Mutations in a minibinder against a putative Salmonella typhimurium transcriptional regulator of 2-aminoethylphosphonate degradation operons

Target sequence: MKSIPGDIPQYLLIKAQLQARIQSGALKSGDKLPSERELCAIFNTTRITIRESLAQLESSGLIWRADRRGWFVTPERLWLDPTQNTNFHKLCREQGREPKTALLSGVLTTVPVEVMEPLQLQPFDQIYLLTRLRYADGRAVCYCENHCLPARVPELLQYDLNGSLTEVYESHYNLVYTSMHLSFYPTAMPAQAAQALGVMEGRPALLLRRLNYDQHGRVLDLDIEYWRHDSLRIEVDTH

Starting binder, 65 residues: MSEERKRILKLIRKAQEQFSEDFVARLLTSFFFVMEKLGVDDDDVDKILVKFLEEFLEKTKHFPR

The predicted pose of the binder on its target:
């Protein structure tokens, strides 16, 4: 355990009061909390004590910090039906959320061993490796590694990749995502994803691995997605 | 700091001598959840909490840990 500054009973009381307001619905999903200064005045306490209370609520997944905008109640999870053909932007909009994608890096590089066989590549073949960060309502929720095939999408890096890869494929290459093989499991957040999402390395993540196929049934690309553990649920109705 | 809040902090310290931090956290969260659901005025919550903690500690002073 790292340090616990301030008066232990006081930070515990503050944490309990805020948690109860969230759980009762008095503070709703997506609501902005009072500022740290306002919380100090409300609870008549120090910033150290308030920050400790907020840090514990954040680690519990109840609140999150929006850069320069303050603290917010964690929104309800997005939900994914893996049997439907969808993409991140469509998923968000169908659930009333505003999507955004930001390109962090795009390079031509030698195929990693772990994606070589699924992509039907040989050792030393080249791929475009895109790392992208996905947001729902201004909150970073998913770190993506897109492994794209230069033979299918030559000169991909010349296009604007701060958005829908689906749109780029359709508009410039006449390629359409049609089916996928999806696997998913819990994992530890790797360092690069943790830094991009603003979480600590090793925190829980939901990993989604998508091997995507085009309209002709041919392998199109492979995505590895690291989701914050509190941001996605997978739901399937069976009969 | 109000007199009720000072008393509350002393009572929490006393509860921690007998109960785990996790137990005390859950007890406090449950108390505040009920206060929110009942619509208790913020000005009254601390007064009620003092009485709640005093009665809880009195009624549990003979419980084994």
């Amino acid at each position: 355990m790292k340090s616990i500054p301030g008066d232990i009973p006081q930070y515990l009381l503050i944490k309990a009061q805020l948690q109860a307001r969230i759980q009762s619905g008095a503070l709703k999903s997506g609501d902005k909390l009072p500022s740290e200064r306002e919380l100090c005045a409300i609870f008549n306490t120090t910033r150290i004590t308030i920050r400790e209370s907020l840090a514990q609520l954040e680690s519990s997944g109840l609140i999150w910090r929006a850069d320069r905008r303050g603290w917010f109640v964690t929104p309800e999870r997005l939900w994914l039906d893996p049997t439907q053909n969808t993409n991140f932007h469509k998923l968000c909009r169908e659930q009333g959320r505003e999507p955004k994608t930001a390109l962090l890096s795009g390079v031509l590089t030698t195929v990693p061993v772990e994606v070589m066989e699924p992509l039907q590549l040989q050792p030393f073949d080249q791929i475009y490796l895109l790392t992208r960060l996905r947001y729902a309502d201004g909150r970073a929720v998913c770190y993506c590694e897109n492994h794209c095939l230069p033979a299918r999408v030559p000169e991909l890096l010349q296009y604007d990749l701060n958005g829908s890869l689906t749109e780029v494929y359709e508009s410039h290459y006449n390629l359409v995502y049609t089916s996928m093989h999806l696997s998913f499991y819990p994992t530890a957040m790797p360092a690069q994803a943790a830094q991009a999402l603003g979480v600590m390395e090793g925190r829980p993540a939901l990993l989604l691995r998508r091997l995507n196929y085009d309209q002709h049934g041919r392998v199109l690309d492979l995505d590895i997605e690291y989701w914050r553990h509190d941001s996605l649920r997978i739901e399937v109705d069976t009969h | 700091m109000s007199e009720e809040r000072k008393r509350i902090l002393k009572l929490i310290r006393k509860a921690q001598e007998q109960f785990s931090e996790d137990f005390v956290a859950r007890l406090l969260t449950s108390f505040f959840f009920v206060m929110e659901k009942l619509g208790v005025d913020d000005d009254d919550v601390d007064k009620i909490l003092v009485k709640f903690l005093e009665e809880f500690l009195e009624k549990t002073k003979h419980f084994p840990r």

The site lies mainly along a helix near the target's N-terminus. Binder helix 1 covers target P9, Q10 and L13. Binder helix 2 runs from target L12, past the small A16 and A20, to the polar R21, Q23 and S24. All structures and binding changes here come from a computer model assessing predicted interfaces, not from measurement. Each step mutates the parent sequence, meaning the best design up to that point.

Step 1 combines S2→T in the binder's N-terminal loop with A25→H in helix 2, and predicted binding is improved. Neither residue at position 2 has a lasting target contact. A25 only grazes target L12 and A16, whereas histidine rests against K15 and A16 and hydrogen-bonds to Q19. Binder Q16 also gains contact with target L12. Histidine's longer reach is a plausible cause, though the mutations are not tested separately. Both are carried forward.

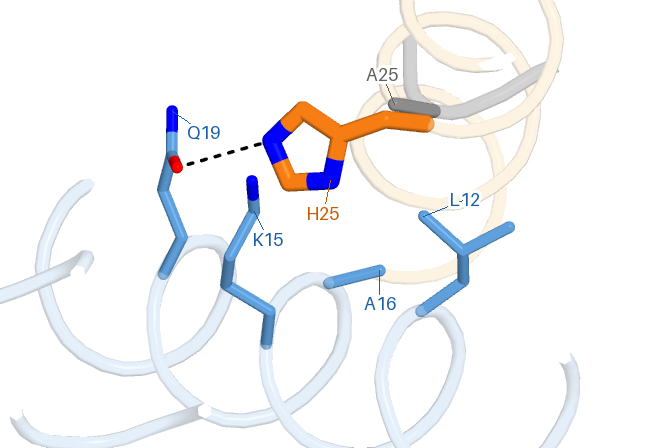
Binder A25→H, with the old side chain in gray, the new one in orange, and target L12, K15, A16 and Q19 in blue. The close-ups each come from a single predicted structure, whose polar contacts are dashed; the description keeps to bonds found in a majority of the models.

Step 2, Q16→L in helix 1, is predicted to be beneficial. Both side chains lie against target L12, and binder E21 now also meets target I8. Leucine probably makes a better neighbor for the target's leucine than a polar amide does. L16 joins the parent sequence.

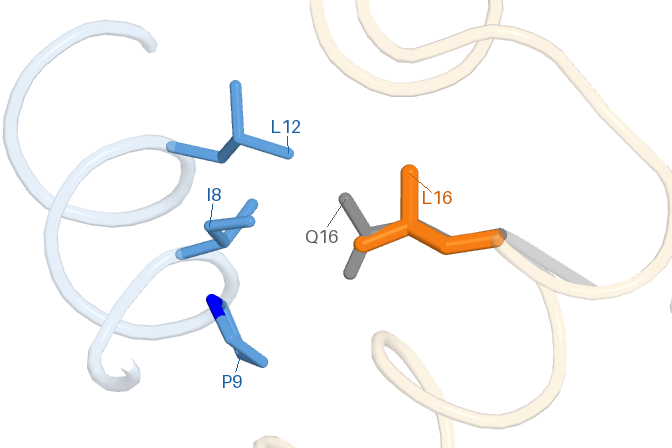
Binder Q16→L beside target I8, P9 and L12.

Step 3 pairs I8→Q with R13→M, both in helix 1, and the predicted effect is strongly negative. Glutamine gives up the isoleucine's contact with target L13, while methionine, like arginine, touches target P9. Binder L9 and I12 lose their hold on P9, and new contacts form with target S3 and P5. Lost hydrophobic packing is a likely cause, but either mutation could contribute. Neither is kept.

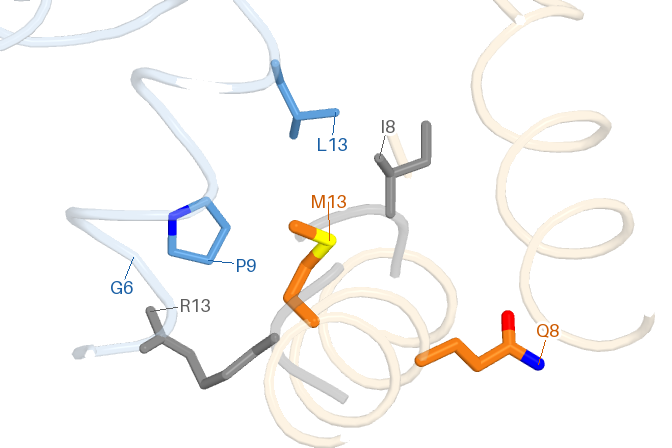
Binder R13→M and I8→Q with target G6, P9 and L13.

In step 4, F33→Y in helix 2 leaves predicted binding essentially unchanged. Either ring sits against target Q23 and S24, and the added hydroxyl finds no evident partner. The parent sequence retains F33.

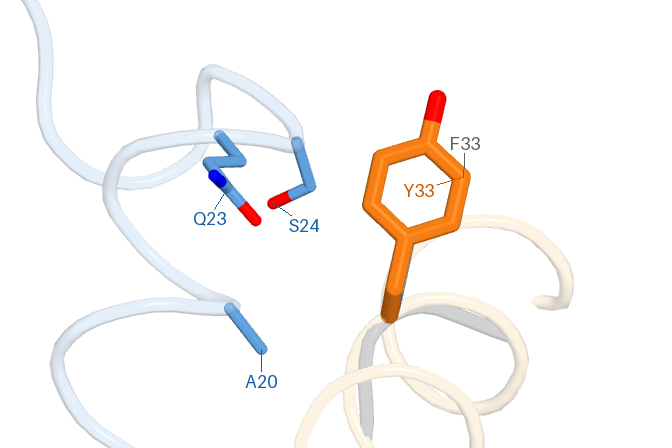
Binder F33→Y near target A20, Q23 and S24.

Step 5 makes T29→I in helix 2, which is slightly favored by the calculation. Threonine contacts target Q19 and A20, while isoleucine contacts A16 and Q19. Binder E21 loses its contact with target I8. Isoleucine keeps threonine's branched shape but is wholly nonpolar, which may suit the methyl group of target A16. The mutation is adopted.

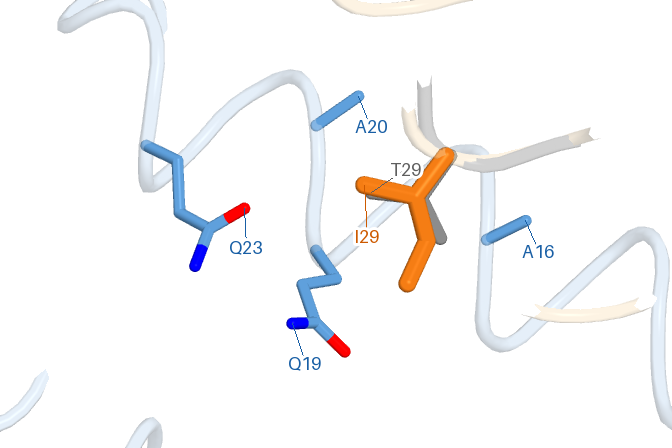
Binder T29→I with target A16, Q19, A20 and Q23.

With step 6, M1→Q at the binder's N-terminus, predicted binding is slightly reduced. Methionine just brushes target N44, and glutamine has no stable partner, although binder E21 regains target I8. These contacts do not clearly explain the small decline. M1 stays.

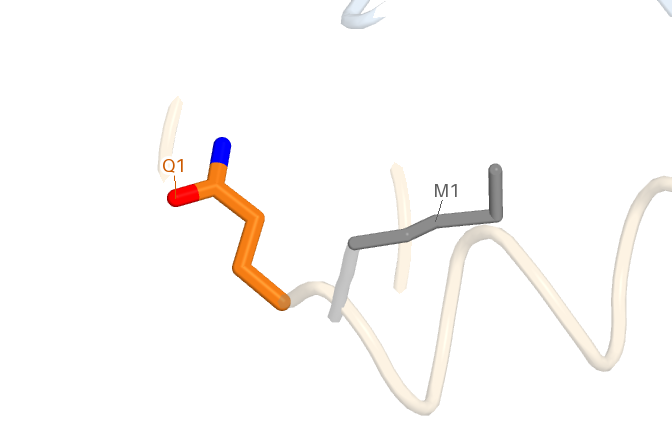
Binder M1→Q, with the old binder laid onto the new pose and no target residue close enough to draw.

Step 7 introduces I12→W in helix 1, and the design is predicted to bind much more weakly. Isoleucine fits against target P9 and L13, whereas tryptophan reaches I8, L12 and L13. Binder L9 and R13 come away from target P9, and binder L16 from target L12, while binder M1 and R5 find new partners. The large ring appears to make its own contacts at its neighbors' expense. It is not retained.

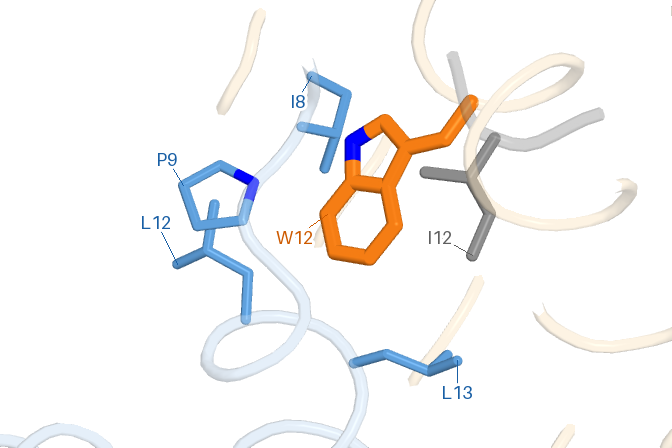
Binder I12→W among target I8, P9, L12 and L13.

Step 8, I8→N in helix 1, is predicted to be strongly deleterious. The contact with target L13 disappears and the binder shifts, separating binder R5 from target L13 and binder L9 from target P9 and Q10. New contacts arise at target P5 and D7. Together with step 3, this suggests that a polar amide cannot replace the hydrophobic side chain that helps seat helix 1. The parent sequence keeps I8.

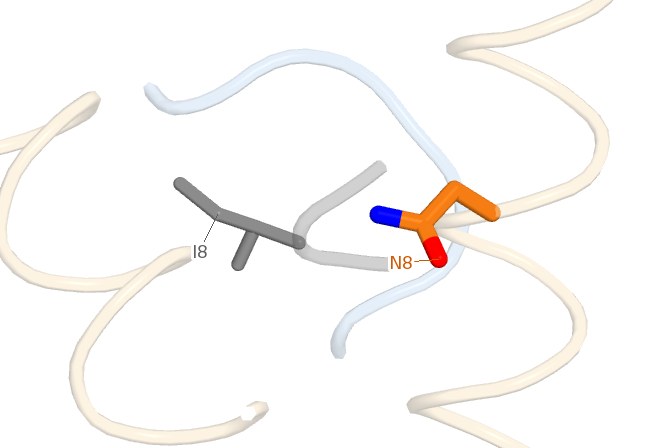
Binder I8→N, with the old binder superposed on the new pose and no target residue within drawing range.

Step 9 combines E21→F and L28→W in helix 2 and is strongly disfavored by the calculation. In the parent sequence, both positions contact target L12. The mutant cannot be placed on the target with confidence, so its contacts offer no explanation. Crowding by the aromatic rings is possible, but neither can be singled out. Both mutations are dropped.

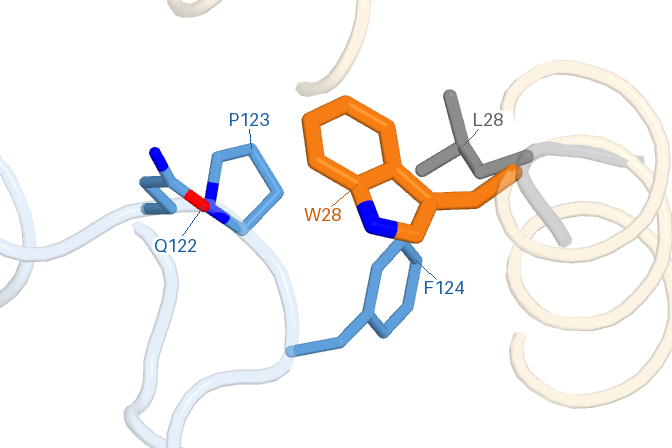
Binder L28→W, with the old binder laid onto the new pose and target Q122, P123 and F124 drawn.

Step 10 brings L9→Q in helix 1 and V24→I in helix 2, a pair predicted to be neutral. Glutamine preserves leucine's contacts with target P9 and Q10, while isoleucine touches target L12 more lightly than valine does. Binder R5 leaves target L13 to hydrogen-bond with the backbone of target I42 and F43. Binder L28 picks up L13, and binder K37 loses its hydrogen bond to target S24. The gains and losses may cancel, and the parent sequence stands.

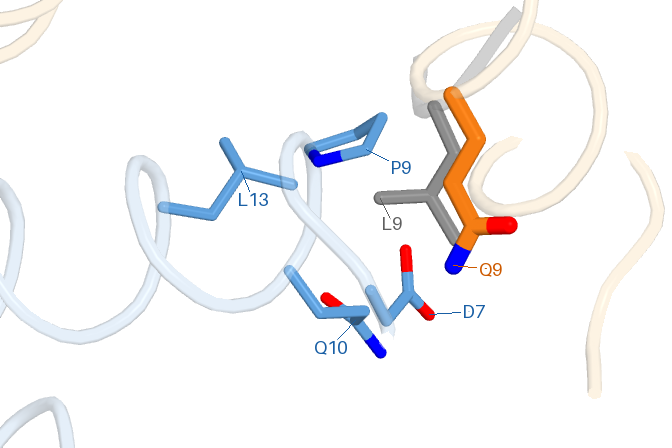
Binder L9→Q alongside target D7, P9, Q10 and L13.

For step 11, E21→I with F33→H in helix 2, the predicted effect is negative. Isoleucine keeps glutamate's contact with target L12 and adds target I4. Histidine keeps target S24 but loses Q23, and binder K37 lets go of S24 altogether. A looser fit at this end of the site may outweigh the added hydrophobic contact, though the effects of the two mutations cannot be separated. Neither is carried forward.

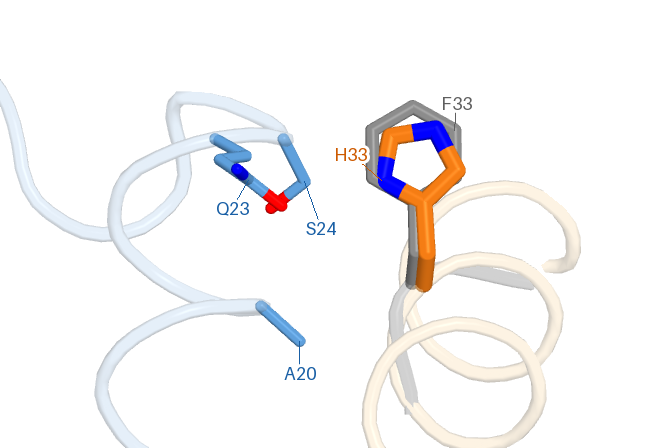
Binder F33→H with target A20, Q23 and S24.

Step 12 makes F32→S in helix 2, and predicted binding is greatly reduced. Phenylalanine spans target L13, A16 and Q17, but serine reaches only Q17. Binder I8 and I12 also lose target L13, suggesting that the ring completes a hydrophobic cluster shared by helices 1 and 2. F32 remains.

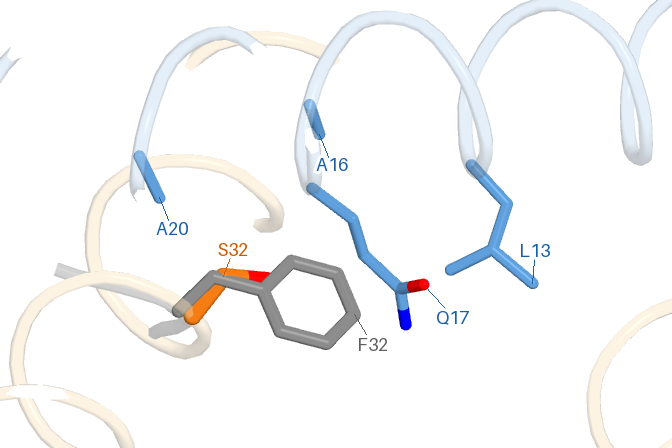
Binder F32→S facing target L13, A16, Q17 and A20.

In step 13, H25→Q in helix 2 has little predicted effect. In the current parent sequence, histidine lies against target L12, K15 and A16. Glutamine loses A16 but keeps the others, hydrogen-bonding to K15 and the L12 backbone. Binder R5 and E21 gain polar interactions too. Such bonds may do little more than repay the cost of displacing water. H25 is retained.

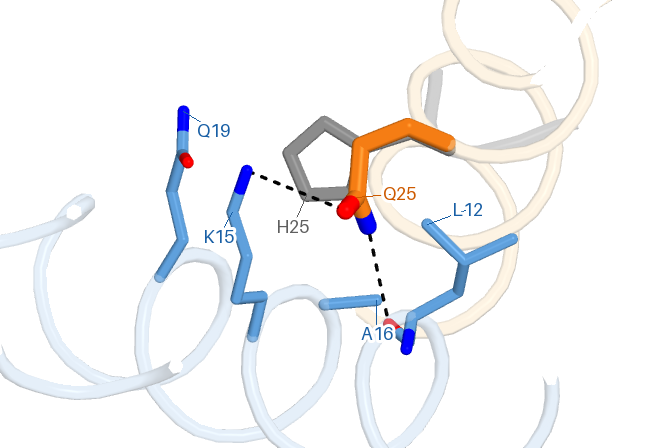
Binder H25→Q next to target L12, K15, A16 and Q19.

Step 14 joins R13→Y in helix 1 with F32→Y in helix 2, and predicted binding is about the same. Binder Y13 keeps target P9 and exchanges the salt bridge with target D7 for contact with target I4. Binder Y32 preserves the ring's contacts and adds a hydrogen bond to target Q17, while binder I12 loses target L13. Both tyrosines may be tolerated, or their effects may offset each other. Neither is adopted.

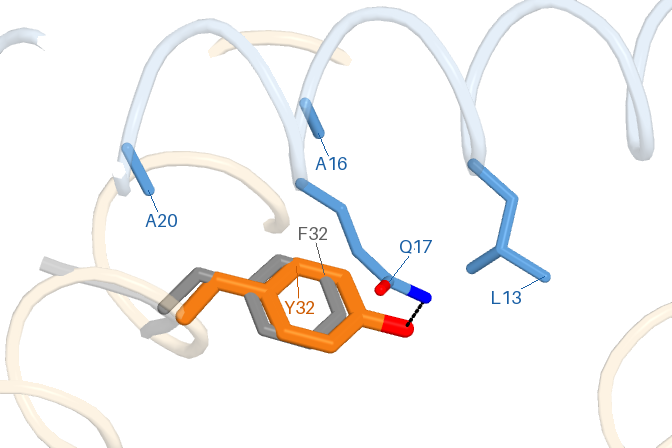
Binder F32→Y with target L13, A16, Q17 and A20.

Step 15, K37→L in helix 2, gives a design predicted to bind more weakly. Lysine lies along target S24 and hydrogen-bonds to its backbone, whereas leucine makes no persistent contact. Leucine's shorter side chain and lack of a hydrogen-bond donor probably account for the loss. K37 stays.

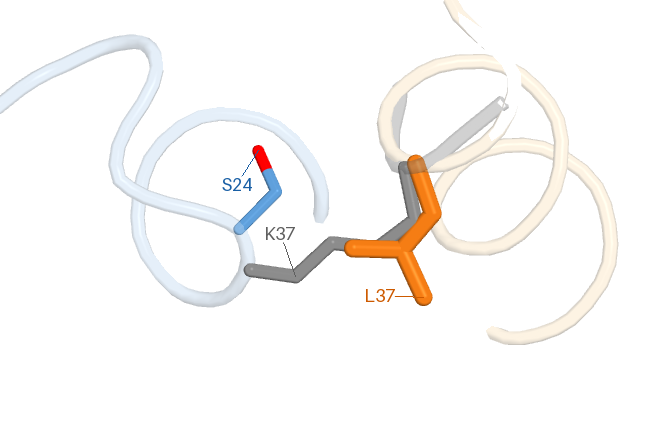
Binder K37→L and target S24.

Step 16, I12→V in helix 1, is predicted to be neutral. Valine keeps target P9 but no longer reaches target L13, which binder R5 also leaves. Binder L9 and L28 take up contact with L13, so neighbors seem able to cover for a slightly smaller residue more easily than they accommodate tryptophan. The parent sequence is unchanged.

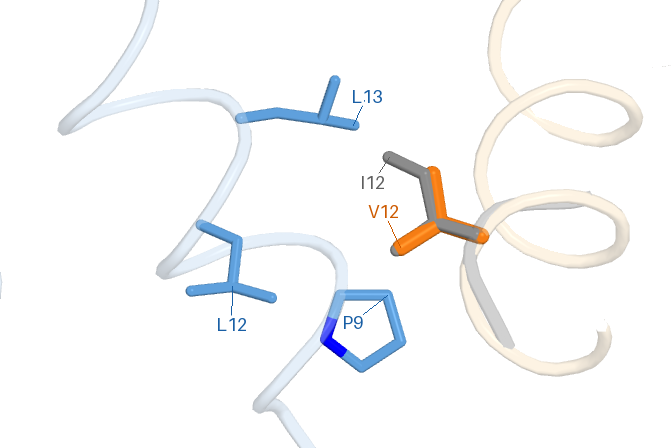
Binder I12→V near target P9, L12 and L13.

The best design is the one reached in step 5, carrying S2→T, Q16→L, A25→H and T29→I. It is predicted to bind much more tightly than the starting binder, with moderate confidence in the modelled interface.

Final sequence: MTEERKRILKLIRKALEQFSEDFVHRLLISFFFVMEKLGVDDDDVDKILVKFLEEFLEKTKHFPR

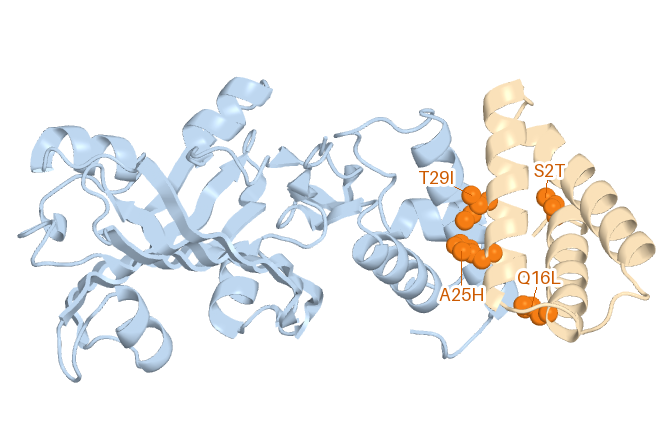
The final complex, with the target in pale blue, the binder in pale orange, and side chains that differ from the start as orange spheres.

The predictions favor a binder that covers target P9, L12, L13 and A16 with well-fitted hydrophobic side chains. The clearest anchors are binder I8 and the ring at position 32, both against target L13. Position 12 suits a compact branched residue, either isoleucine or valine. Leucine is favored over glutamine at 16, and isoleucine slightly over threonine at 29. At position 25, histidine and glutamine serve about equally, each long enough to reach target K15.

At the polar end of the site, the predictions support phenylalanine or tyrosine at binder position 33, against target Q23 and S24, and lysine at 37 to bond with the S24 backbone. The modelled salt bridges from binder R13 to target D7 and binder E36 to target R21 are not tested in isolation. The changes to avoid are polar amides at 8, tryptophan at 12, serine at 32 and leucine at 37, along with the pairs E21→F with L28→W and E21→I with F33→H. New contacts at the edge of the site are not predicted to make up for disrupted packing at its hydrophobic center.